# Fitting a nanobody to a DUF192 protein

A histidine sits on a short strand of our target, a DUF192 domain-containing protein from Castellaniella. The site around it includes a helical patch rich in hydrophobic side chains and a loop whose backbone offers hydrogen bonds. Here we follow mutations in a nanobody designed against that site. All structures and changes in binding are computed, with none measured in the lab.

The target sequence, which may be one domain of the protein: MRLYCARSFAARLLGLRLWPDWGARPRGLLLPGCRAVHTLGLAQPVDLVFLDAAGRVVRVLPRVDPGRCVLCRRARAVVELPAGYCARRDWRAQVEAAWLGRKIVV

The starting nanobody: QVQLVESGGGVVQPGRSLRLSCAASGSTSSIKNMGWYRQAPGKQRELVASIFIIVGYTNYADSVKGRFTISRDNSKNTMYLQMNSLKPEDTAVYYCYAVTASGSNPYYPNFGAYWGQGTQVTVSS

Backbone model:
Amino acid sequence: MRLYCARSFAARLLGLRLWPDWGARPRGLLLPGCRAVHTLGLAQPVDLVFLDAAGRVVRVLPRVDPGRCVLCRRARAVVELPAGYCARRDWRAQVEAAWLGRKIVV
Amino acid sequence: QVQLVESGGGVVQPGRSLRLSCAASGSTSSIKNMGWYRQAPGKQRELVASIFIIVGYTNYADSVKGRFTISRDNSKNTMYLQMNSLKPEDTAVYYCYAVTASGSNPYYPNFGAYWGQGTQVTVSS
């Protein structure tokens, strides 16, 4: 799975909506400095992973429907993933490894 | 601190048009995204259209592409949904929504989410 880091205002605003085909390709979007996200304007569910400042997983919400708002007070970053990614056996290791090796900034 | 009021719903025959309006009031300068969801009886709420104001991005459900157009009049803080070639399947309560975001710090985005009360659209032969 390829993890992109949302640094621009547009990327942070749009989230996975940046890629109309994000459900067909395994792409994730890291939102640094975030403790809250919304799914308004999405057409499909997403998986949400909340990370602390060290990139450790502190909360997982699989299959969040469109039109929702979620806050995690302990979070310092959020990862948006295609729905179902967190059902993979190795998803946590993949997310944490992608955090450490992230290179693509959008 | 944002209030949304929908208008323009009604009963129309298939093939006709309607234009929905969503007027925003309150702290409207912080609105970054607006759009429409709809919910038919017995179905889940679904996205119809959205507009991301500063970046100019629009998004539509596949079922309405080519028939519906979302637009916004910044001077009136009003969003519109032009619905052409209406079908019975478009029958639903239409809800506008707005997302606010404030602060220039890209690491701590604050947002608010607001919904209108809904307006009924009925398309019947």

Numbering runs sequentially along each chain, without an antibody scheme. At the start, the nanobody's CDR2 loop covers the target's helical Phe9, Leu13 and Leu14. CDR3 lies against the strand carrying His38 and joins the framework around the target's Leu40 and Gly41 loop. Each design is built on, and compared with, the best one so far, the current lead.

## The His38 strand and the helical patch

What happens when Val55Phe in CDR2 is paired with Phe111Tyr in CDR3? Predicted binding is weaker, and the starting nanobody stays the current lead. Its Val55 touches target Ala10 and Leu14, while Phe111 lies over Ala36, Val37, His38 and Cys69. The mutant cannot be placed reliably on the target, so neither larger side chain can be singled out.

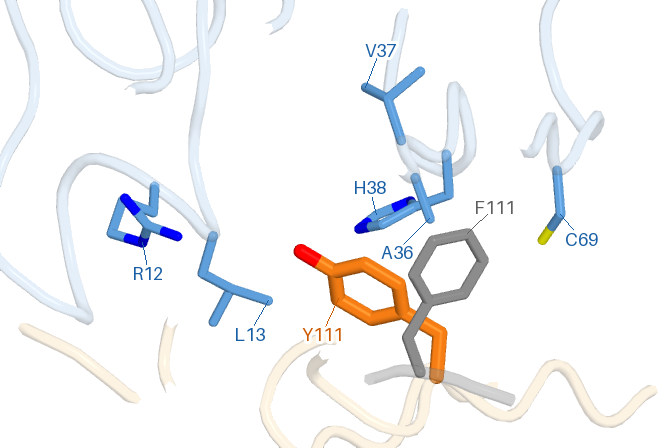
Phe111Tyr near target Ala36, Val37, His38 and Cys69, with the old side chain gray, the new one orange and target residues blue. Throughout, dashed lines are the polar contacts of just the one model drawn; the text follows the consensus of the predictions, so the two can differ.

What if Phe111Tyr comes with Asn33Ser in CDR1 instead? This pair is predicted to be beneficial and becomes the current lead. Tyrosine keeps the phenylalanine's contacts while adding a hydroxyl. Asn33 only grazes target Leu40, and the smaller serine has no lasting partner. Elsewhere, nanobody Tyr108 gains target Arg35 and Ala113 gains Leu40, while Pro106 leaves Arg12. CDR3 may be settling differently, though the credit cannot be divided between the mutations.

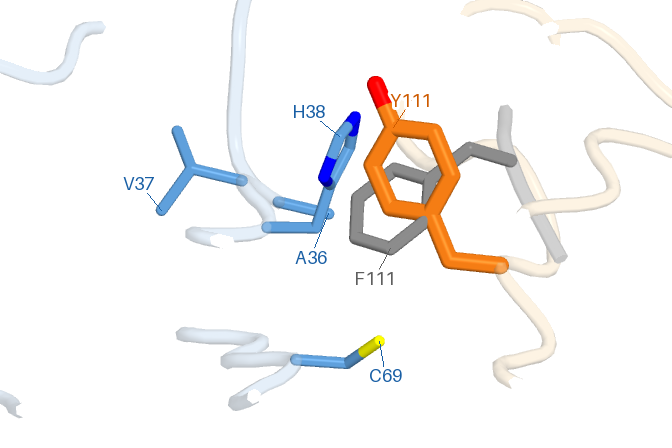
Phe111Tyr with target Ala36, Val37, His38 and Cys69.

How does Val55Phe fare alone? Predicted binding weakens, and the mutation is dropped. Valine now rests on target Leu13, whereas phenylalanine reaches Phe9 and Ala10 as well. The contacts do not explain the loss, but they show that touching more of a hydrophobic surface need not mean fitting it better.

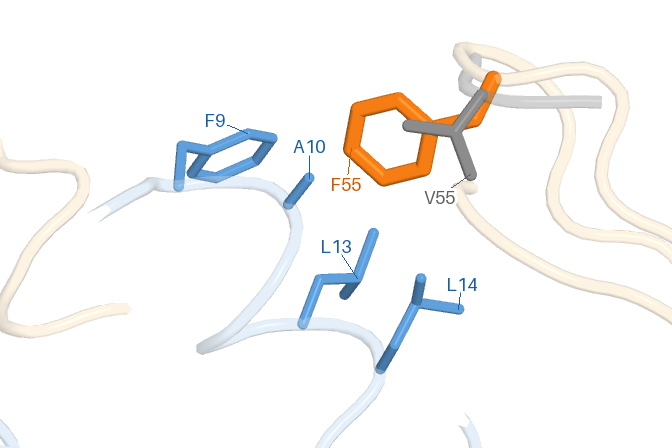
Val55Phe with target Phe9, Ala10, Leu13 and Leu14.

What does Lys32Gln do in CDR1? It makes predicted binding stronger and joins the current lead. The lysine has no consistent contact at this stage, while glutamine forms a hydrogen bond with target His38. A neutral amide can donate or accept such a bond, which suits histidine and plausibly accounts for the gain.

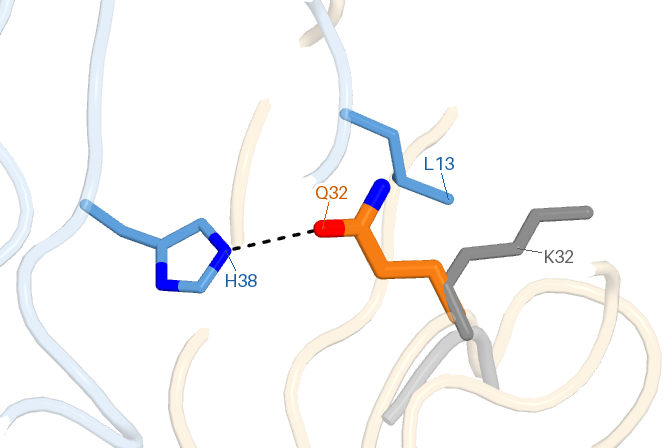
Lys32Gln with target Leu13 and His38.

And Val55Phe with Gln32 in place? It is predicted to be strongly deleterious, so valine stays. Valine here touches target Phe9 and Leu13, and the ring trades Phe9 for Ala10. Nanobody Phe52 also loses target His38, and Tyr57 stops packing against Arg17, suggesting that the bulk disturbs its CDR2 neighbours.

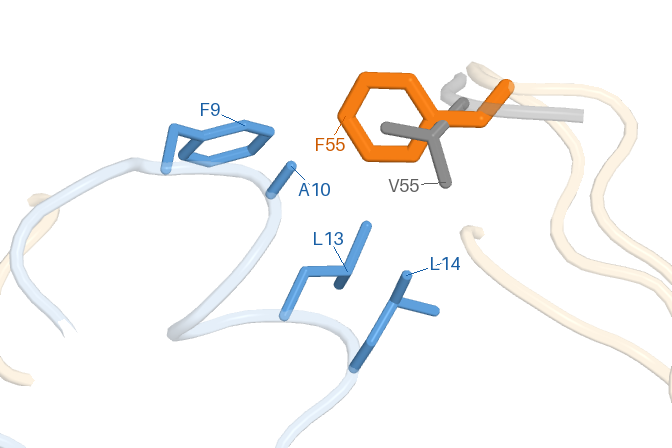
Val55Phe beside target Phe9, Ala10, Leu13 and Leu14.

## Around Leu14 and Arg17

How do Tyr57Arg in CDR2 and Tyr107Trp in CDR3 work together? The pair is predicted to be neutral and is not kept. Tyr57 lies against target Leu14 and Arg17 and hydrogen-bonds to the Arg17 backbone. Arginine, also long and a hydrogen-bond donor, retains the Leu14 contact and bonds to the backbones of Arg17 and Leu18. Trp107 touches target Arg12 and Gly33 just as the tyrosine does, and nanobody Val55 picks up Ala10. Both swaps may be tolerated, or their effects may cancel.

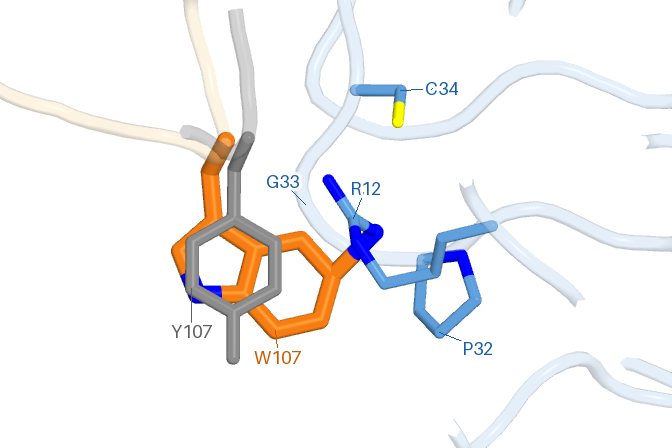
Tyr107Trp with target Arg12, Pro32, Gly33 and Cys34.

What about Tyr57Trp with Tyr111Arg? Predicted binding is far weaker, leaving the current lead unchanged. No dependable bound structure emerges. Tryptophan lacks the hydroxyl that reaches the target's Arg17 backbone, and arginine replaces the ring over Ala36, Val37, His38 and Cys69 with a flexible, charged chain. Either could be responsible.

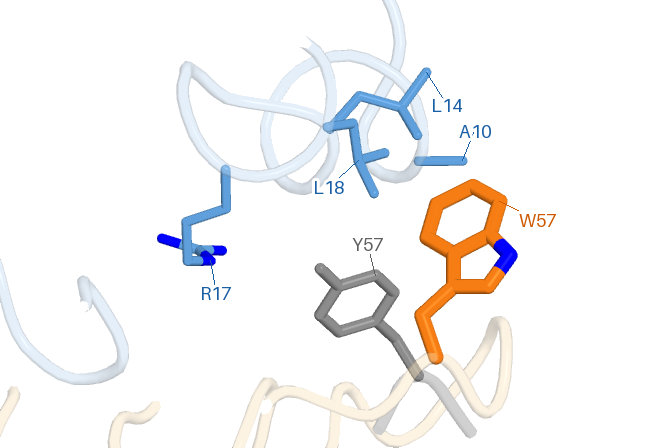
Tyr57Trp with target Ala10, Leu14, Arg17 and Leu18.

What comes of Ser50Phe and Tyr57Pro, both in CDR2? They are predicted to be highly deleterious and are discarded. Ser50 just brushes target Gly41, so a phenyl ring there may crowd the loop. Proline removes the side chain that meets target Leu14 and Arg17, and it constrains the nanobody's backbone. With the mutant's placement uncertain, both explanations are inferences.

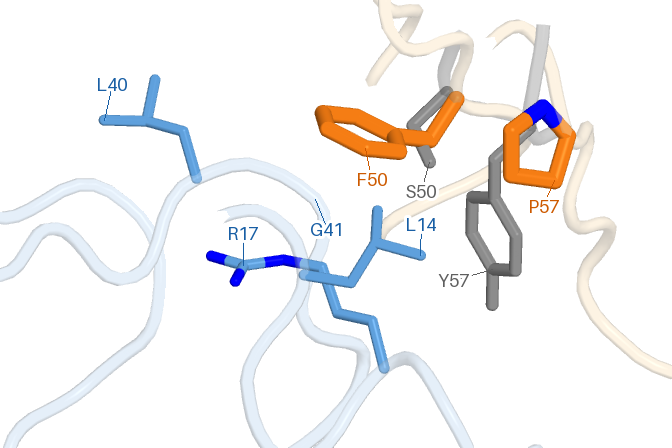
Tyr57Pro and Ser50Phe laid onto the earlier design's pose, with target Leu14, Arg17, Leu40 and Gly41.

How does CDR2 respond to Val55Trp? Predicted binding drops sharply, and valine is retained. Tryptophan keeps target Phe9 and Leu13 and adds Ala10, but nanobody Phe52 loses its contact with His38. As with phenylalanine, a large ring seems to fit this spot less well than a compact, branched side chain.

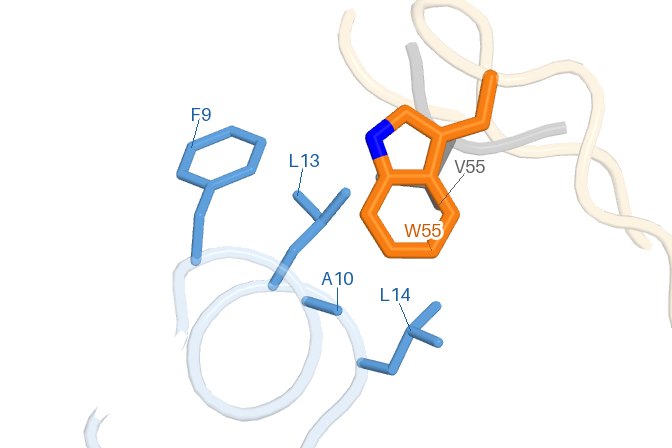
Val55Trp with target Phe9, Ala10, Leu13 and Leu14.

## The Leu40 and Gly41 loop

What is the effect of Tyr97Gln with Ala113Tyr, at opposite ends of CDR3? Predicted binding is much weaker, so neither carries forward. In the current lead, both positions touch target Leu40, and Tyr97 hydrogen-bonds to the Gly41 backbone. The mutant has no trustworthy docked arrangement. Glutamine may cover the leucine poorly, or tyrosine may overfill the alanine's space.

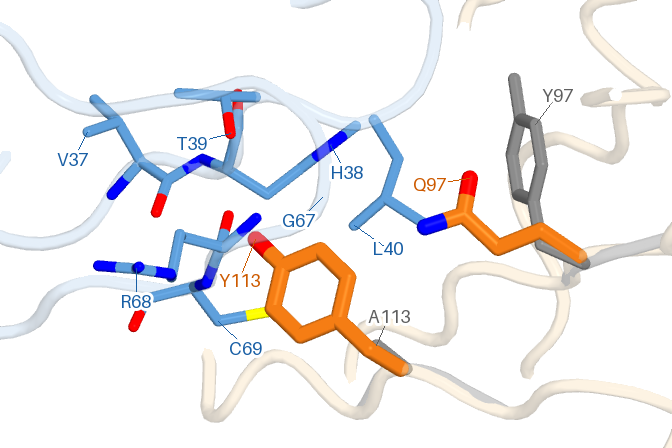
Ala113Tyr and Tyr97Gln laid onto the earlier design's pose, with target residues including His38, Leu40 and Cys69.

And Tyr97Asn by itself? It too is predicted to be strongly deleterious, and tyrosine stays. The complex is again uncertain, but this time the loss traces to one position. A short amide probably cannot both cover target Leu40 and reach the Gly41 backbone, as tyrosine does with its ring and hydroxyl.

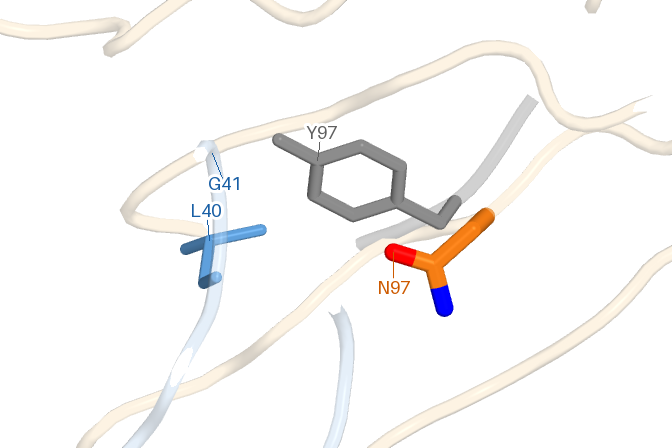
Tyr97Asn with target Leu40 and Gly41.

## Around His38 and Cys69

What does Ser33Asp do in CDR1? Predicted binding is weaker, so serine remains. Where serine has no stable contact, aspartate skims target Leu13 and His38. Although nanobody Val55 gains Ala10, Gln32 loses its hydrogen bond to His38, Phe52 leaves that histidine, and Tyr57 loses its packing against Arg17. A negative charge here may unsettle the neighbouring side chains.

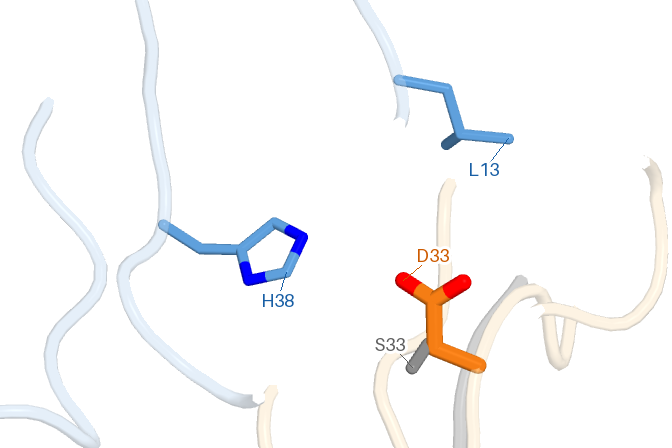
Ser33Asp with target Leu13 and His38.

How about Gly112Ala in CDR3? The mutation is predicted to be beneficial and enters the current lead. Both glycine and alanine make only glancing contact with target Cys69, so the contacts offer no explanation. One possibility is that alanine, with less backbone freedom, steadies the loop beside nanobody Tyr111.

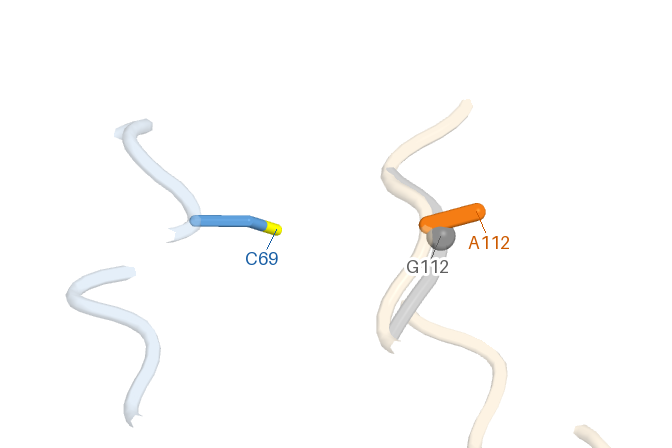
Gly112Ala with target Cys69.

What follows from Tyr111Gly together with Ala112Val? Predicted binding falls steeply, and the current lead stands. Glycine removes the ring covering target Ala36, Val37, His38 and Cys69, while valine adds branched bulk next door. The design cannot be positioned with confidence, and either mutation could contribute.

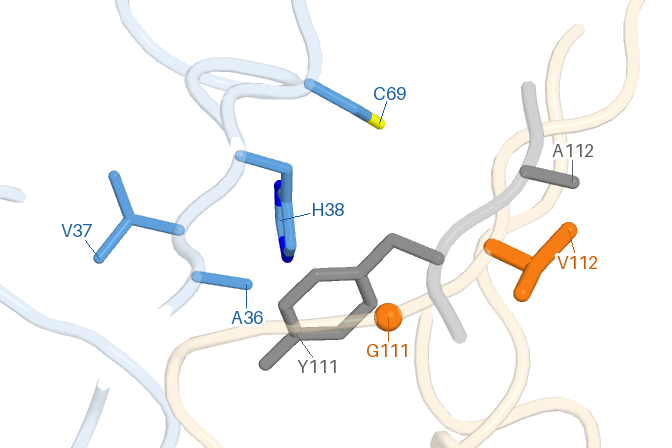
Tyr111Gly and Ala112Val with target Ala36, Val37, His38 and Cys69.

What if the only mutation is Tyr111Asn? Predicted binding is again far weaker, and tyrosine is kept. There is no reliable complex to inspect, but this design isolates position 111. A small polar side chain is probably a poor substitute for a broad ring across the target's His38 strand and Cys69.

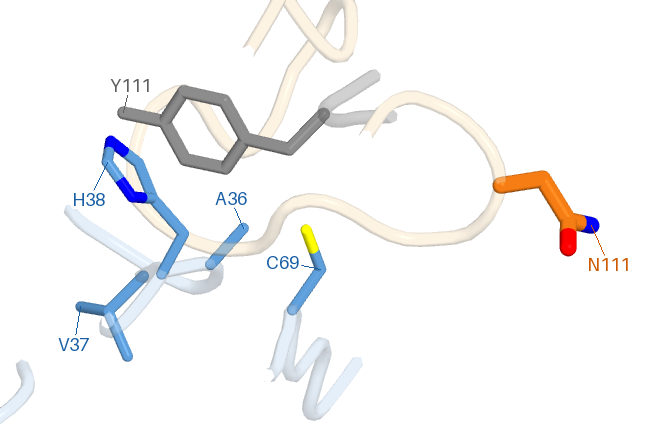
Tyr111Asn laid onto the earlier design's pose, with target Ala36, Val37, His38 and Cys69.

How do the aromatic swaps Tyr107Phe and Tyr111Trp fare? Together they are predicted to be highly deleterious and are not adopted. In the current lead, Tyr107 touches target Gly33 and shares a backbone-to-backbone hydrogen bond with Arg35, whereas phenylalanine only grazes that region. Trp111 keeps the tyrosine's partners and extends to target Phe9 and Leu13, but the bond from nanobody Gln32 to His38 disappears, as does the packing of Tyr57 against Arg17. The larger ring may shift the interface, though its effect is not isolated.

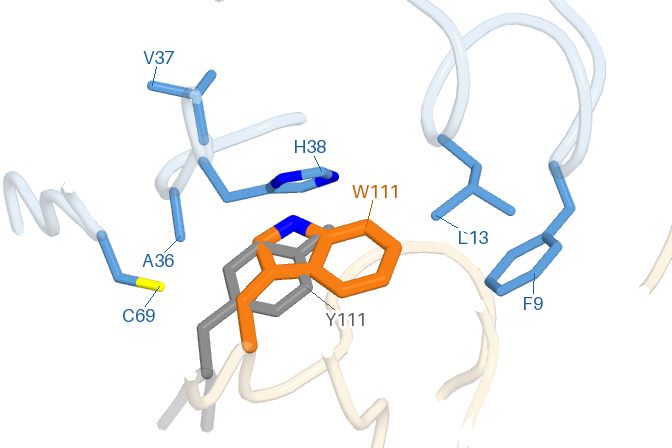
Tyr111Trp with target Phe9, Leu13, Ala36, Val37, His38 and Cys69.

## The Arg17 backbone

What happens with Tyr57Phe in CDR2? Predicted binding is much weaker, so tyrosine stays. The mutant yields no convincing bound structure. Phenylalanine could in principle still lie against target Leu14 and Arg17, but it lacks the hydroxyl, which points to the hydrogen bond with the Arg17 backbone as an important part of tyrosine's role.

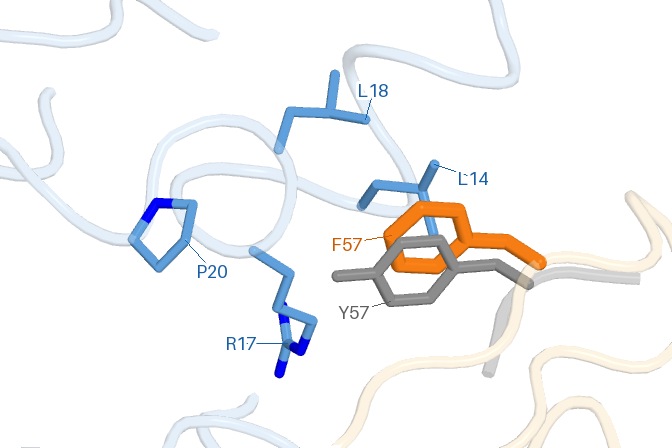
Tyr57Phe with target Leu14, Arg17, Leu18 and Pro20.

## What this target wants

The best design carries Lys32Gln, Asn33Ser, Phe111Tyr and Gly112Ala. Its predicted binding is far stronger than the starting nanobody's, and its interface is modelled with moderate confidence.

Its sequence: QVQLVESGGGVVQPGRSLRLSCAASGSTSSIQSMGWYRQAPGKQRELVASIFIIVGYTNYADSVKGRFTISRDNSKNTMYLQMNSLKPEDTAVYYCYAVTASGSNPYYPNYAAYWGQGTQVTVSS

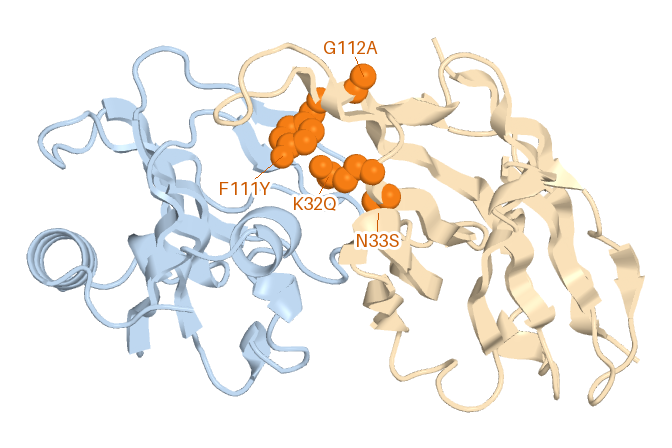
The whole final complex, with the target pale blue, the nanobody pale orange and side chains that differ from the start as orange spheres.

The predictions favor tyrosines at nanobody positions 57, 97 and 111. Tyr57 and Tyr97 each combine packing with a hydrogen bond to the target backbone, at Arg17 and Gly41 respectively. Arginine may also serve at 57, though it appears only in a paired design. Tyr111 covers the target's His38 strand and Cys69. Around them, nanobody Phe52 and Ile54 meet the helical patch, while Tyr37, Leu47, Val99 and Trp115 line the Leu40 loop, although these positions go untested.

Nearby, the predictions favor modest side chains on the nanobody: glutamine at 32 to bond with target His38, compact valine at 55, alanine over glycine at 112, and serine over aspartate at 33. They argue against large aromatics at 55, small polar replacements at 97 or 111, and removing the hydrogen-bond donor at 57.